# Mutations in a nanobody against a Shewanella OmpA-like protein

The target was an OmpA-like domain-containing protein from Shewanella colwelliana.

Target sequence: MKQLLVVMMSFLLSTPLMAKCPKNINYGDIPFEKNSSYFSGKYTQKLKKLVTETQQGDGYLLLEFPVYKGQTDKKLREYNMWLANRRIDRVKHYLTQSAFSQPIVTRILTASDNDTRSVSLHWCTQTVPQTIMASTADKQSNIDSITSPK

Starting nanobody, numbered sequentially along the chain: EVQLLESGGGEVQPGGSLRLSCAASGFTIRTSIVSWYRQAPGKQREWVSTIRPFDIITYAESVKGRFTISRDNAKNTLYLQMSSLRAEDTAVYYCAKEPDDGSLSERGGFDYWGQGTLVTVKP

The predicted pose of the binder on its target:
């Protein structure tokens, strides 16, 4: 009787909302120069617009950065990974300093053939998938790490 | 608190060599982006060289082949080995550290600077 209750509670607790981005509102990209983790101040207007428009929303911000999978030099792979994290952290830091209070999920795309040096900005709202799938239930799963703003 | 203390400047003849040191405290040099800059009298500060984690190194074109950036992680110290020195290398040399926390800097991403050490190449 206790084991059956624990198993049922574990099933409920082991089905977290692993989001694919249920409504992907694309706020575009924040580009970076080679070997730099700083972005131009002209992109701060994009980030401010994002903060203003999502302040009252119900969702999360997904930050993605591609890392080229075909690099064979171990030092360069480690450096590229380190730099990717630093670039994401710069964008997160700016958002946090701008009073962004929504959850932030970060993802580094390590299987990418893409060599673009940009952080992608995706607002993922929880209220839009039910509108699209009003006549059918839709399931979401997400295995990405989730990071809250400070 | 982050501190950077340059030393090793002095007077040298053209073609000579000099080794600058930058003792760091308040952070770990091995995991940071650290650079040498220089400023000649009446000129703007000029980038010289950068060392990044995993020993990813870049140089300004004007010093390539003559200057070598390095670090001693056990001493938490940055070095600039300068050779084949020329009159145009005369400047105050500064070491600098990029912020770890992702803050933007008005000076191209380096918020922590040393006091500088003077290098004079006498003709």
């Amino acid at each position: 009787m206790k084991q059956l209750l624990v198993v049922m509670m574990s099933f409920l607790l082991s089905t977290p909302l692993m989001a694919k981005c249920p409504k992907n509102i694309n706020y575009g990209d924040i580009p970076f120069e080679k070997n730099s983790s700083y972005f131009s101040g002209k992109y701060t207007q994009k980030l401010k617009k994002l903060v203003t428009e999502t302040q009252q929303g119900d969702g999360y911000l997904l930050l993605e950065f591609p890392v080229y999978k075909g690099q064979t030099d171990k030092k360069l792979r480690e450096y590229n990974m380190w730099l990717a994290n630093r670039r994401i952290d710069r964008v997160k830091h700016y958002l946090t300093q701008s009073a962004f209070s929504q959850p932030i999920v970060t993802r580094i795309l390590t299987a990418s053939d893409n060599d673009t040096r940009s952080v992608s900005l995706h607002w993922c709202t929880q209220t839009v998938p039910q509108t699209i799938m009003a006549s059918t239930a839709d399931k979401q799963s997400n295995i990405d790490s989730i990071t809250s703003p400070k | 608190e982050v501190q950077l203390l340059e030393s090793g400047g002095g007077e040298v003849q053209p073609g000579g060599s000099l080794r600058l040191s930058c003792a760091a405290s308040g952070f770990t040099i091995r995991t940071s982006i650290v650079s040498w800059y220089r400023q000649a009298p009446g000129k703007q500060r000029e980038w010289v060289s950068t060392i990044r984690p995993f020993d990813i190194i870049t140089y300004a074109e004007s010093v390539k082949g003559r200057f070598t950036i390095s670090r001693d992680n056990a001493k938490n110290t940055l070095y600039l080995q300068m050779s084949s020195l020329r009159a145009e290398d005369t400047a105050v040399y500064y070491c600098a550290k990029e912020p770890d926390d992702g803050s933007l800097s008005e000076r191209g991403g380096f918020d922590y600077w040393g006091q500088g050490t003077l290098v004079t190449v006498k003709p």

All structures and binding outcomes here were predicted computationally; none was measured in the laboratory.

## Mutant 1: Leu104Ile

Leu104Ile, in the nanobody's CDR3 loop, was predicted to impair binding relative to the starting design, which remained the incumbent, or best design so far. Leu104 had rested against target Tyr38, whereas the mutant could not be placed reliably. Isoleucine is equally large but branches closer to the backbone, so shape may have mattered more than hydrophobicity.

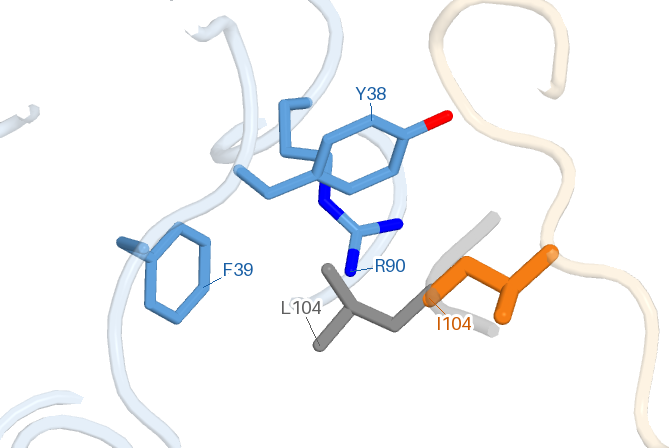
Leu104Ile, with the old side chain gray, the new one orange, and target Tyr38, Phe39 and Arg90 blue. Each close-up shows one of several predicted models, with close polar atoms joined by dashes; the description keeps to bonds found in a majority of the models.

## Mutant 2: Arg52Phe and Leu104Tyr

Combining Arg52Phe in CDR2 with Leu104Tyr in CDR3 was computed to be unfavorable. Arg52 had touched target Asn35 and Tyr79, hydrogen bonding to the latter, while Leu104 had met target Tyr38. No dependable arrangement emerged for the mutant. A phenylalanine side chain cannot supply that hydrogen bond, but either mutation could have been responsible.

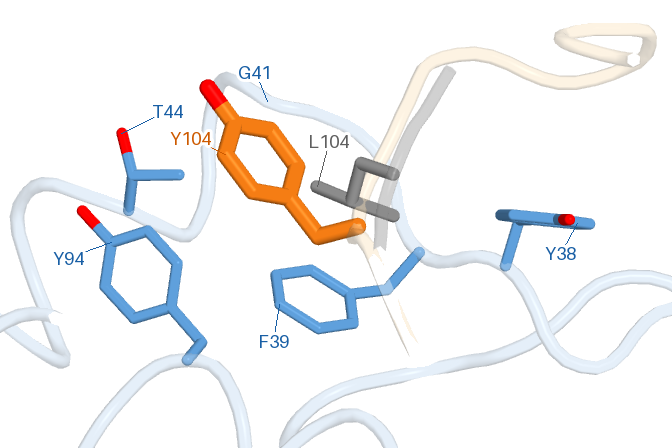
Leu104Tyr beside target Tyr38, Phe39, Thr44 and Tyr94.

## Mutant 3: Ser103Asp

The CDR3 mutant Ser103Asp underperformed in silico. Ser103 had lain against target His93, and a carboxylate might seem suited to a site near target Arg90. The modelled complex was too uncertain, however, for contacts to explain the result.

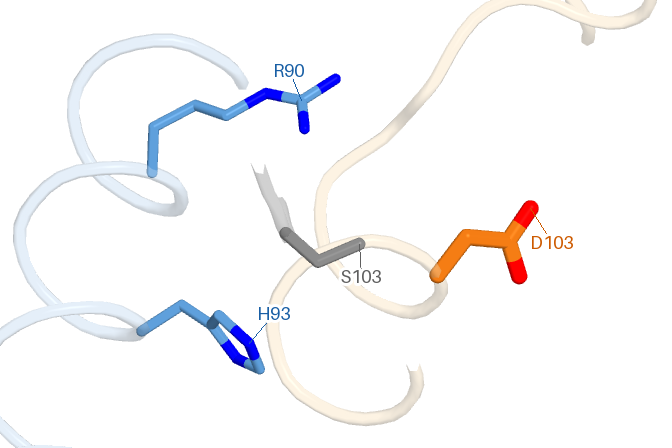
Ser103Asp overlaid on the earlier design's pose, with target Arg90 and His93.

## Mutant 4: Gly102Leu and Arg107Asp

Two CDR3 mutations, Gly102Leu and Arg107Asp, were together predicted to stabilize the complex greatly, and both were carried forward in a new incumbent. Gly102 had only grazed target Arg90 and His93, whereas Leu102 packed against Arg86 and His93 on the same helix. Arg107 had lacked a lasting partner, whereas Asp107 met target Tyr38.

Other contacts shifted too. Nanobody Asp55 gained a salt bridge to target Lys75, the Leu104 backbone gained a hydrogen bond to target Arg90, and Ser105 bonded backbone to backbone with target Phe39. In exchange, the nanobody lost the salt bridge from Glu98 to target Arg90, the backbone hydrogen bond from Pro99 to target Arg86, and the packing of Leu104 against target Tyr38.

Leucine plausibly covered surface that glycine had left bare, and aspartate may have suited an arginine-bearing face better than another positive charge did. Neither mutation was made alone, so the credit belonged to the pair.

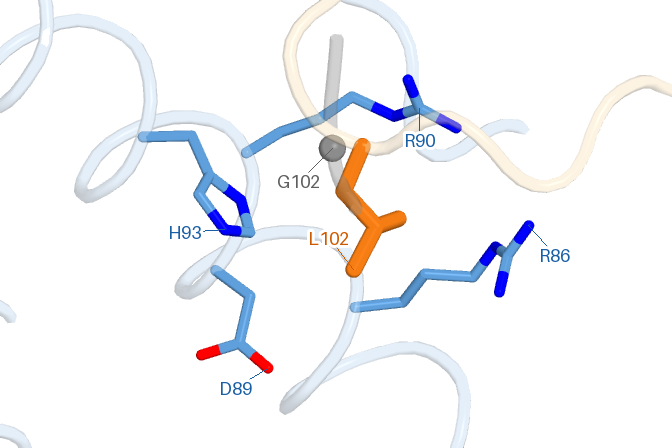
Gly102Leu among target Arg86, Asp89, Arg90 and His93.

## Mutant 5: Arg52His and Pro53Leu

With Arg52His and Pro53Leu in CDR2, computed binding went down sharply from that of mutant 4. Arg52 had contacted target Asn35 and Tyr79, and Pro53 had sat against target Trp82. The mutant found no convincing binding position. Histidine may have lacked arginine's reach, or leucine may have loosened a turn that proline had held against the indole ring.

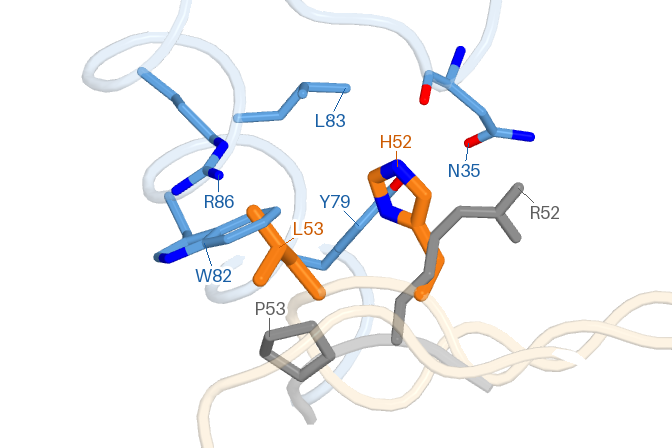
Arg52His and Pro53Leu superimposed on the earlier pose, with target Asn35, Tyr79 and Trp82.

## Mutant 6: Leu102Trp

Leu102Trp in CDR3 was predicted to destabilize the complex. Tryptophan kept leucine's contacts with target Arg86 and His93 and added Tyr38 and Arg90, while nanobody Pro99 regained its backbone hydrogen bond to target Arg86. Farther along the loop, however, Ser105 lost both its backbone bond and its packing with target Phe39, and Glu106 left target Ser40. The larger ring appeared to gain local contacts at the cost of displacing its neighbors.

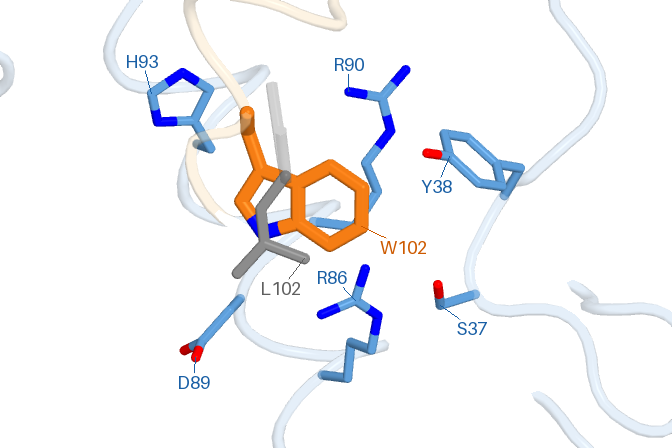
Leu102Trp with target Tyr38, Arg86, Arg90 and His93.

## Mutant 7: Thr58Asn and Glu106Leu

Thr58Asn in CDR2 and Glu106Leu in CDR3 were jointly computed to be highly unfavorable. Thr58 had merely brushed target Asn35, while Glu106 had lain against target Ser40 and Gly41 and hydrogen bonded to the Gly41 backbone. Leucine's side chain cannot form such a bond, which offered one explanation, but the mutant's placement was uncertain and an effect of Thr58Asn could not be excluded.

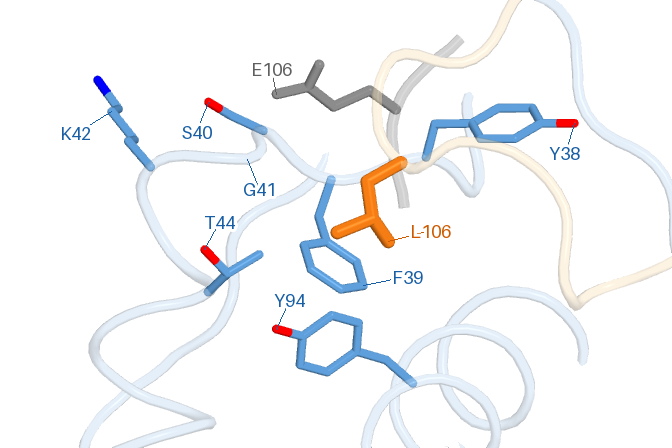
Glu106Leu near target Phe39, Ser40, Gly41 and Lys42.

## Mutant 8: Phe54Gln and Glu106Phe

The mutant carrying Phe54Gln in CDR2 and Glu106Phe in CDR3 underperformed by a wide margin in silico. Phe54 had nestled among target Glu78, Tyr79 and Trp82, and Glu106 had engaged target Ser40 and Gly41. Neither replacement could be located with confidence. The pair put a polar group at a largely aromatic site and an aromatic group at a polar one, and either mismatch might have sufficed.

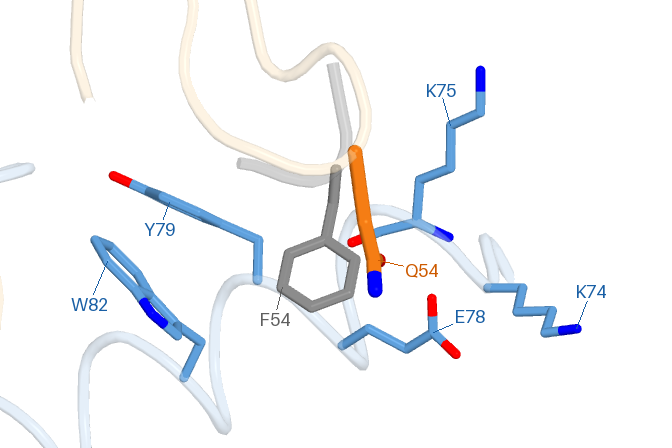
Phe54Gln laid over the earlier pose, with target Glu78, Tyr79 and Trp82.

## Mutant 9: Asp101Pro

Asp101Pro in CDR3 was predicted to impair binding severely. The Asp101 backbone had hydrogen bonded to target Arg90, and the mutant yielded no trustworthy complex. Even a backbone contact can depend on the residue's identity: proline restricts main-chain angles and may have prevented the loop from adopting its binding shape.

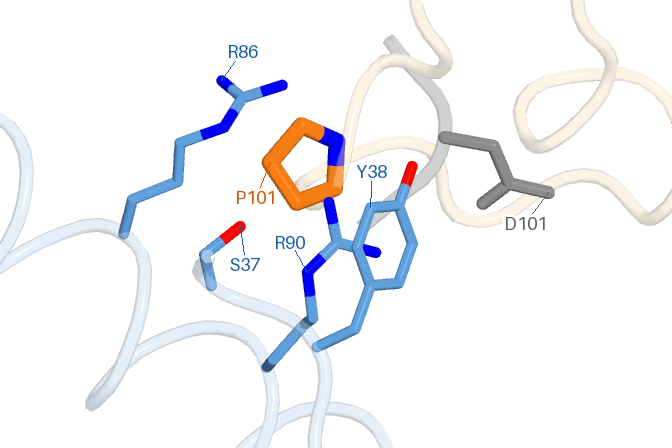
Asp101Pro placed on the earlier pose, with target Tyr38, Arg86 and Arg90.

## Mutant 10: Phe54His

The single CDR2 mutation Phe54His sent computed binding steeply down. Phenylalanine had packed against target Glu78, Tyr79 and Trp82, but the histidine mutant had no well-defined position. Aromaticity alone was apparently insufficient, perhaps because the smaller, more polar imidazole is costlier to withdraw from water.

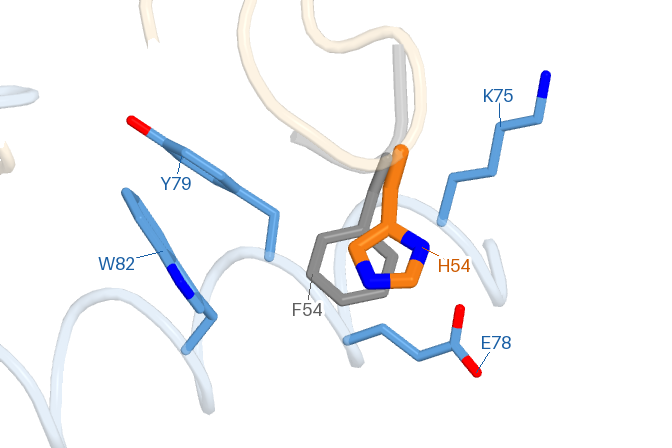
Phe54His overlaid on the earlier pose, with target Lys75, Glu78, Tyr79 and Trp82.

## Mutant 11: Ser103Pro and Asp107Arg

Ser103Pro and Asp107Arg, both in CDR3, were predicted to destabilize the complex substantially. Ser103 had lightly touched target Arg90, His93 and Gln97, and Asp107 had leaned on target Tyr38. Neither replacement held a persistent contact. Between them, Leu102 lost its packing with target Arg86, and Leu104 and Ser105 lost their backbone hydrogen bonds to target Arg90 and Phe39, respectively. Because proline could itself have distorted the loop, the result did not establish the value of Asp107.

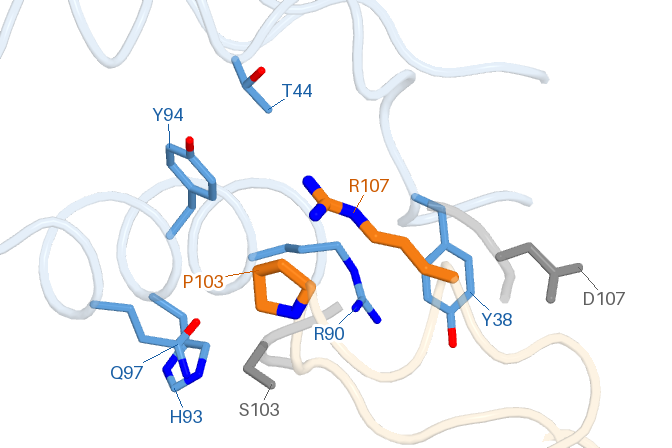
Ser103Pro and Asp107Arg with target Tyr38, Arg90, His93 and Gln97.

## Mutant 12: Arg52Gly

Arg52Gly in CDR2 was computed to be strongly unfavorable. It removed the side chain that had lain against target Asn35 and Tyr79, and no reliable binding mode remained. This suggested that arginine supplied useful packing, although glycine's flexibility could also have unsettled the loop.

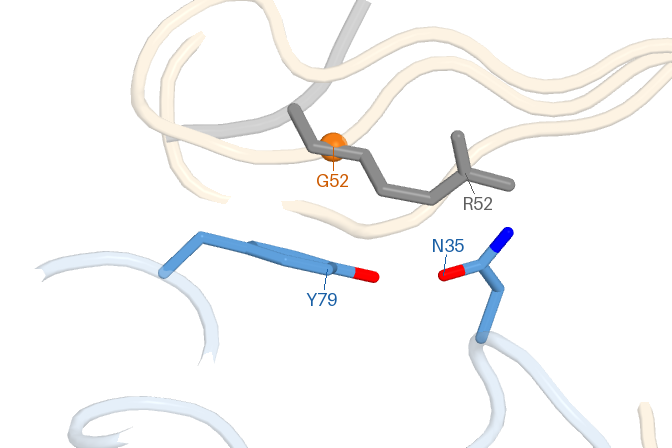
Arg52Gly beside target Asn35 and Tyr79.

## Mutant 13: Arg52Glu

The charge reversal Arg52Glu underperformed the incumbent heavily in silico. Arginine's contacts with target Asn35 and Tyr79 gave way to an uncertain complex. Charge may have contributed, but the glycine mutant had also fared poorly without a negative charge. A need for arginine's length and flat guanidinium group would fit every replacement tried here.

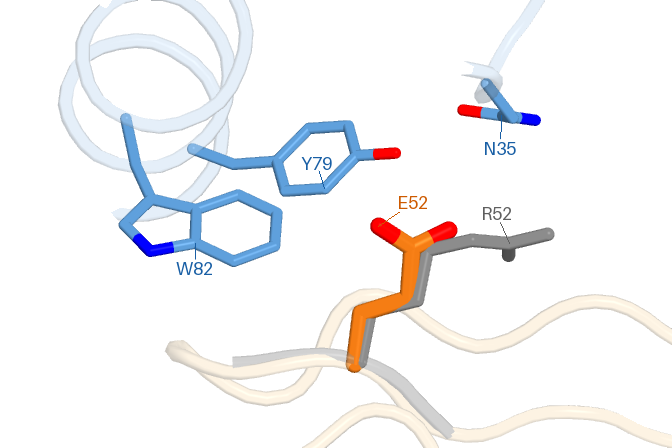
Arg52Glu superimposed on the earlier pose, with target Asn35, Tyr79 and Trp82.

## Mutant 14: Leu102Ile

With Leu102Ile in CDR3, computed binding went far down. Leucine had contacted target Arg86 and His93, whereas isoleucine met Asp89, Arg90 and His93. Nanobody Leu104 lost its backbone hydrogen bond to target Arg90, and Ser105 lost its backbone bond and packing with target Phe39. As with tryptophan, a different shape at position 102 seemed to pull the following residues out of place.

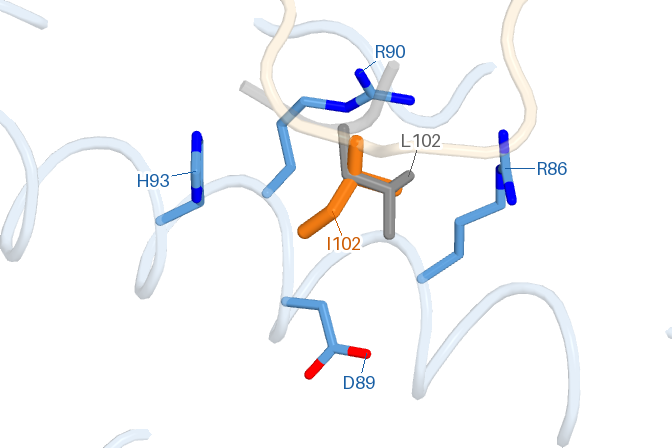
Leu102Ile among target Arg86, Asp89, Arg90 and His93.

## Mutant 15: Ser105Trp

Ser105Trp in CDR3 was predicted to improve binding, and this mutant replaced mutant 4 as the incumbent. Tryptophan preserved serine's backbone hydrogen bond and packing with target Phe39, while reaching target Gly41, Thr44 and Tyr94 as well. Nanobody Leu102 gained contact with target Asp89, and the Ser103 backbone gained a hydrogen bond to target Gln97, although Glu106 no longer packed against target Ser40 and Gly41.

The broad indole probably covered a partly aromatic patch beyond serine's reach. Unlike tryptophan at position 102, it added surface without sacrificing the backbone pairing with target Phe39.

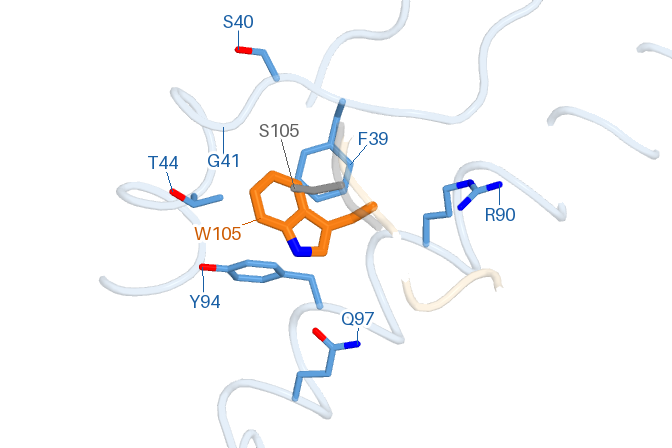
Ser105Trp with target Phe39, Gly41, Thr44 and Tyr94.

## Mutant 16: Pro53Val and Leu102Thr

Pro53Val in CDR2 and Leu102Thr in CDR3 were computed to be very unfavorable relative to the new incumbent. Pro53 had contacted target Trp82, and Leu102 had spanned target Arg86, Asp89 and Arg90. The mutant could not be positioned convincingly. Threonine shares isoleucine's branching near the backbone and may have fitted poorly for that reason, but losing the proline was also a possible cause.

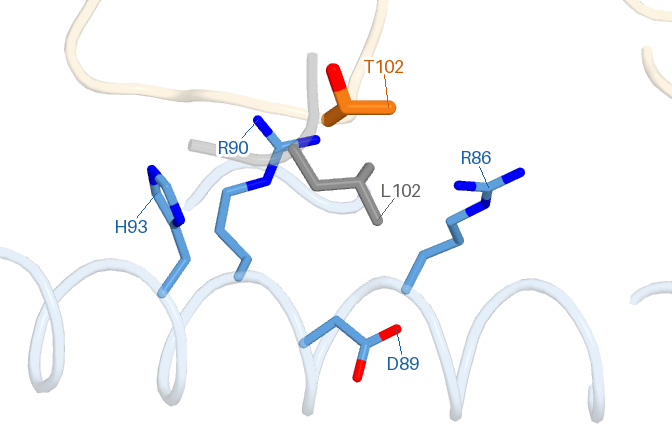
Leu102Thr near target Arg86, Asp89, Arg90 and His93.

## Mutant 17: Phe54Tyr

Phe54Tyr in CDR2 was predicted to destabilize the complex greatly. Tyrosine retained the contacts with target Glu78, Tyr79 and Trp82, and the only loss lay elsewhere, between nanobody Ser103 and target His93. These contacts did not explain so large an effect, although the added hydroxyl may have been hard to accommodate.

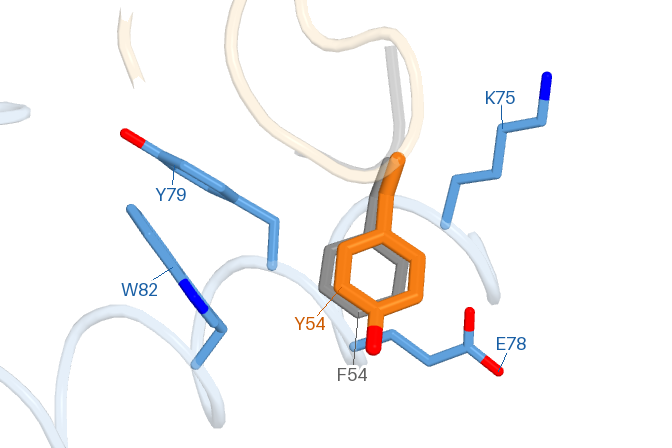
Phe54Tyr beside target Lys75, Glu78, Tyr79 and Trp82.

## Mutant 18: Phe54His

Phe54His, now made in the incumbent containing Trp105, was again predicted to impair binding severely. Phenylalanine's packing against target Glu78, Tyr79 and Trp82 had no dependable counterpart in the mutant. The added CDR3 contacts apparently could not compensate for this change in CDR2.

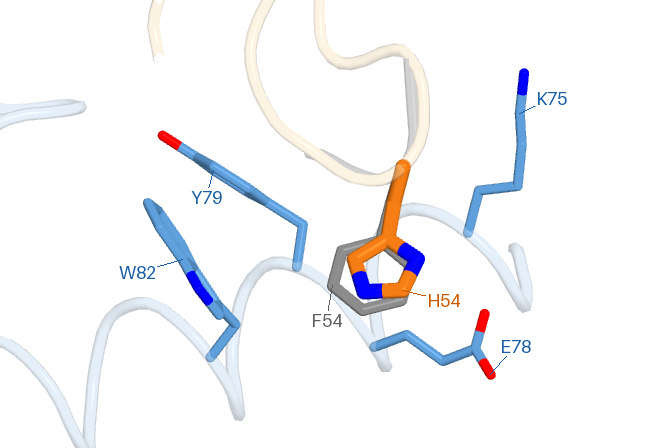
Phe54His laid over the earlier pose, with target Lys75, Glu78, Tyr79 and Trp82.

## The resulting design: Gly102Leu, Ser105Trp and Arg107Asp

Mutant 15 was the best design overall. It far outperformed the starting nanobody in silico, and its interface was predicted with moderate confidence.

Final sequence: EVQLLESGGGEVQPGGSLRLSCAASGFTIRTSIVSWYRQAPGKQREWVSTIRPFDIITYAESVKGRFTISRDNAKNTLYLQMSSLRAEDTAVYYCAKEPDDLSLWEDGGFDYWGQGTLVTVKP

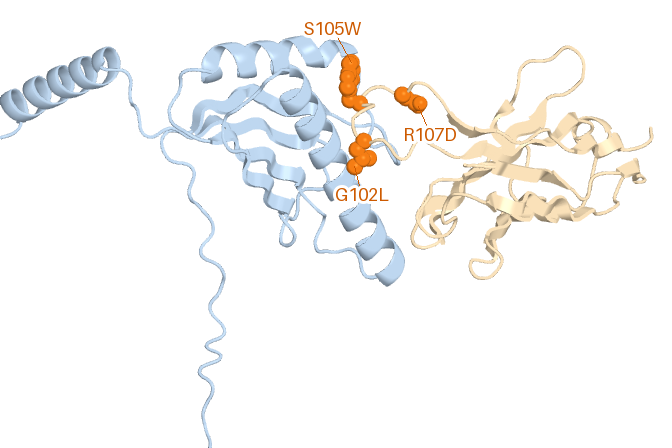
The whole final complex, with the target pale blue, the nanobody pale orange, and the side chains that differ from the start as orange spheres.

## What the target favored in a binder

In CDR2, the predictions favored keeping Arg52 against target Asn35 and Tyr79, and the nonpolar ring of Phe54 against target Glu78, Tyr79 and Trp82. Pro53, changed only alongside other residues, and the untested Ile33 and Ile56 completed the hydrophobic packing on this helix.

In CDR3, they favored leucine at 102 against target Arg86, Asp89 and Arg90, and a broad aromatic side chain, tryptophan, at 105 against target Phe39, Gly41, Thr44 and Tyr94. Backbone hydrogen bonds tied the loop to target Phe39, Arg90 and Gln97. Acidic nanobody residues supplied further contacts, Glu98 and Asp107 with target Tyr38 and Glu106 with the target Gly41 backbone, although their individual contributions were never isolated.

The predictions argued against shortening nanobody residue 52 or reversing its charge, adding polarity at 54, and placing proline at 101, tryptophan at 102, aspartate at 103, or isoleucine at 102 or 104. They favored added bulk where it reached new target surface while keeping the loop's backbone paired with target Phe39.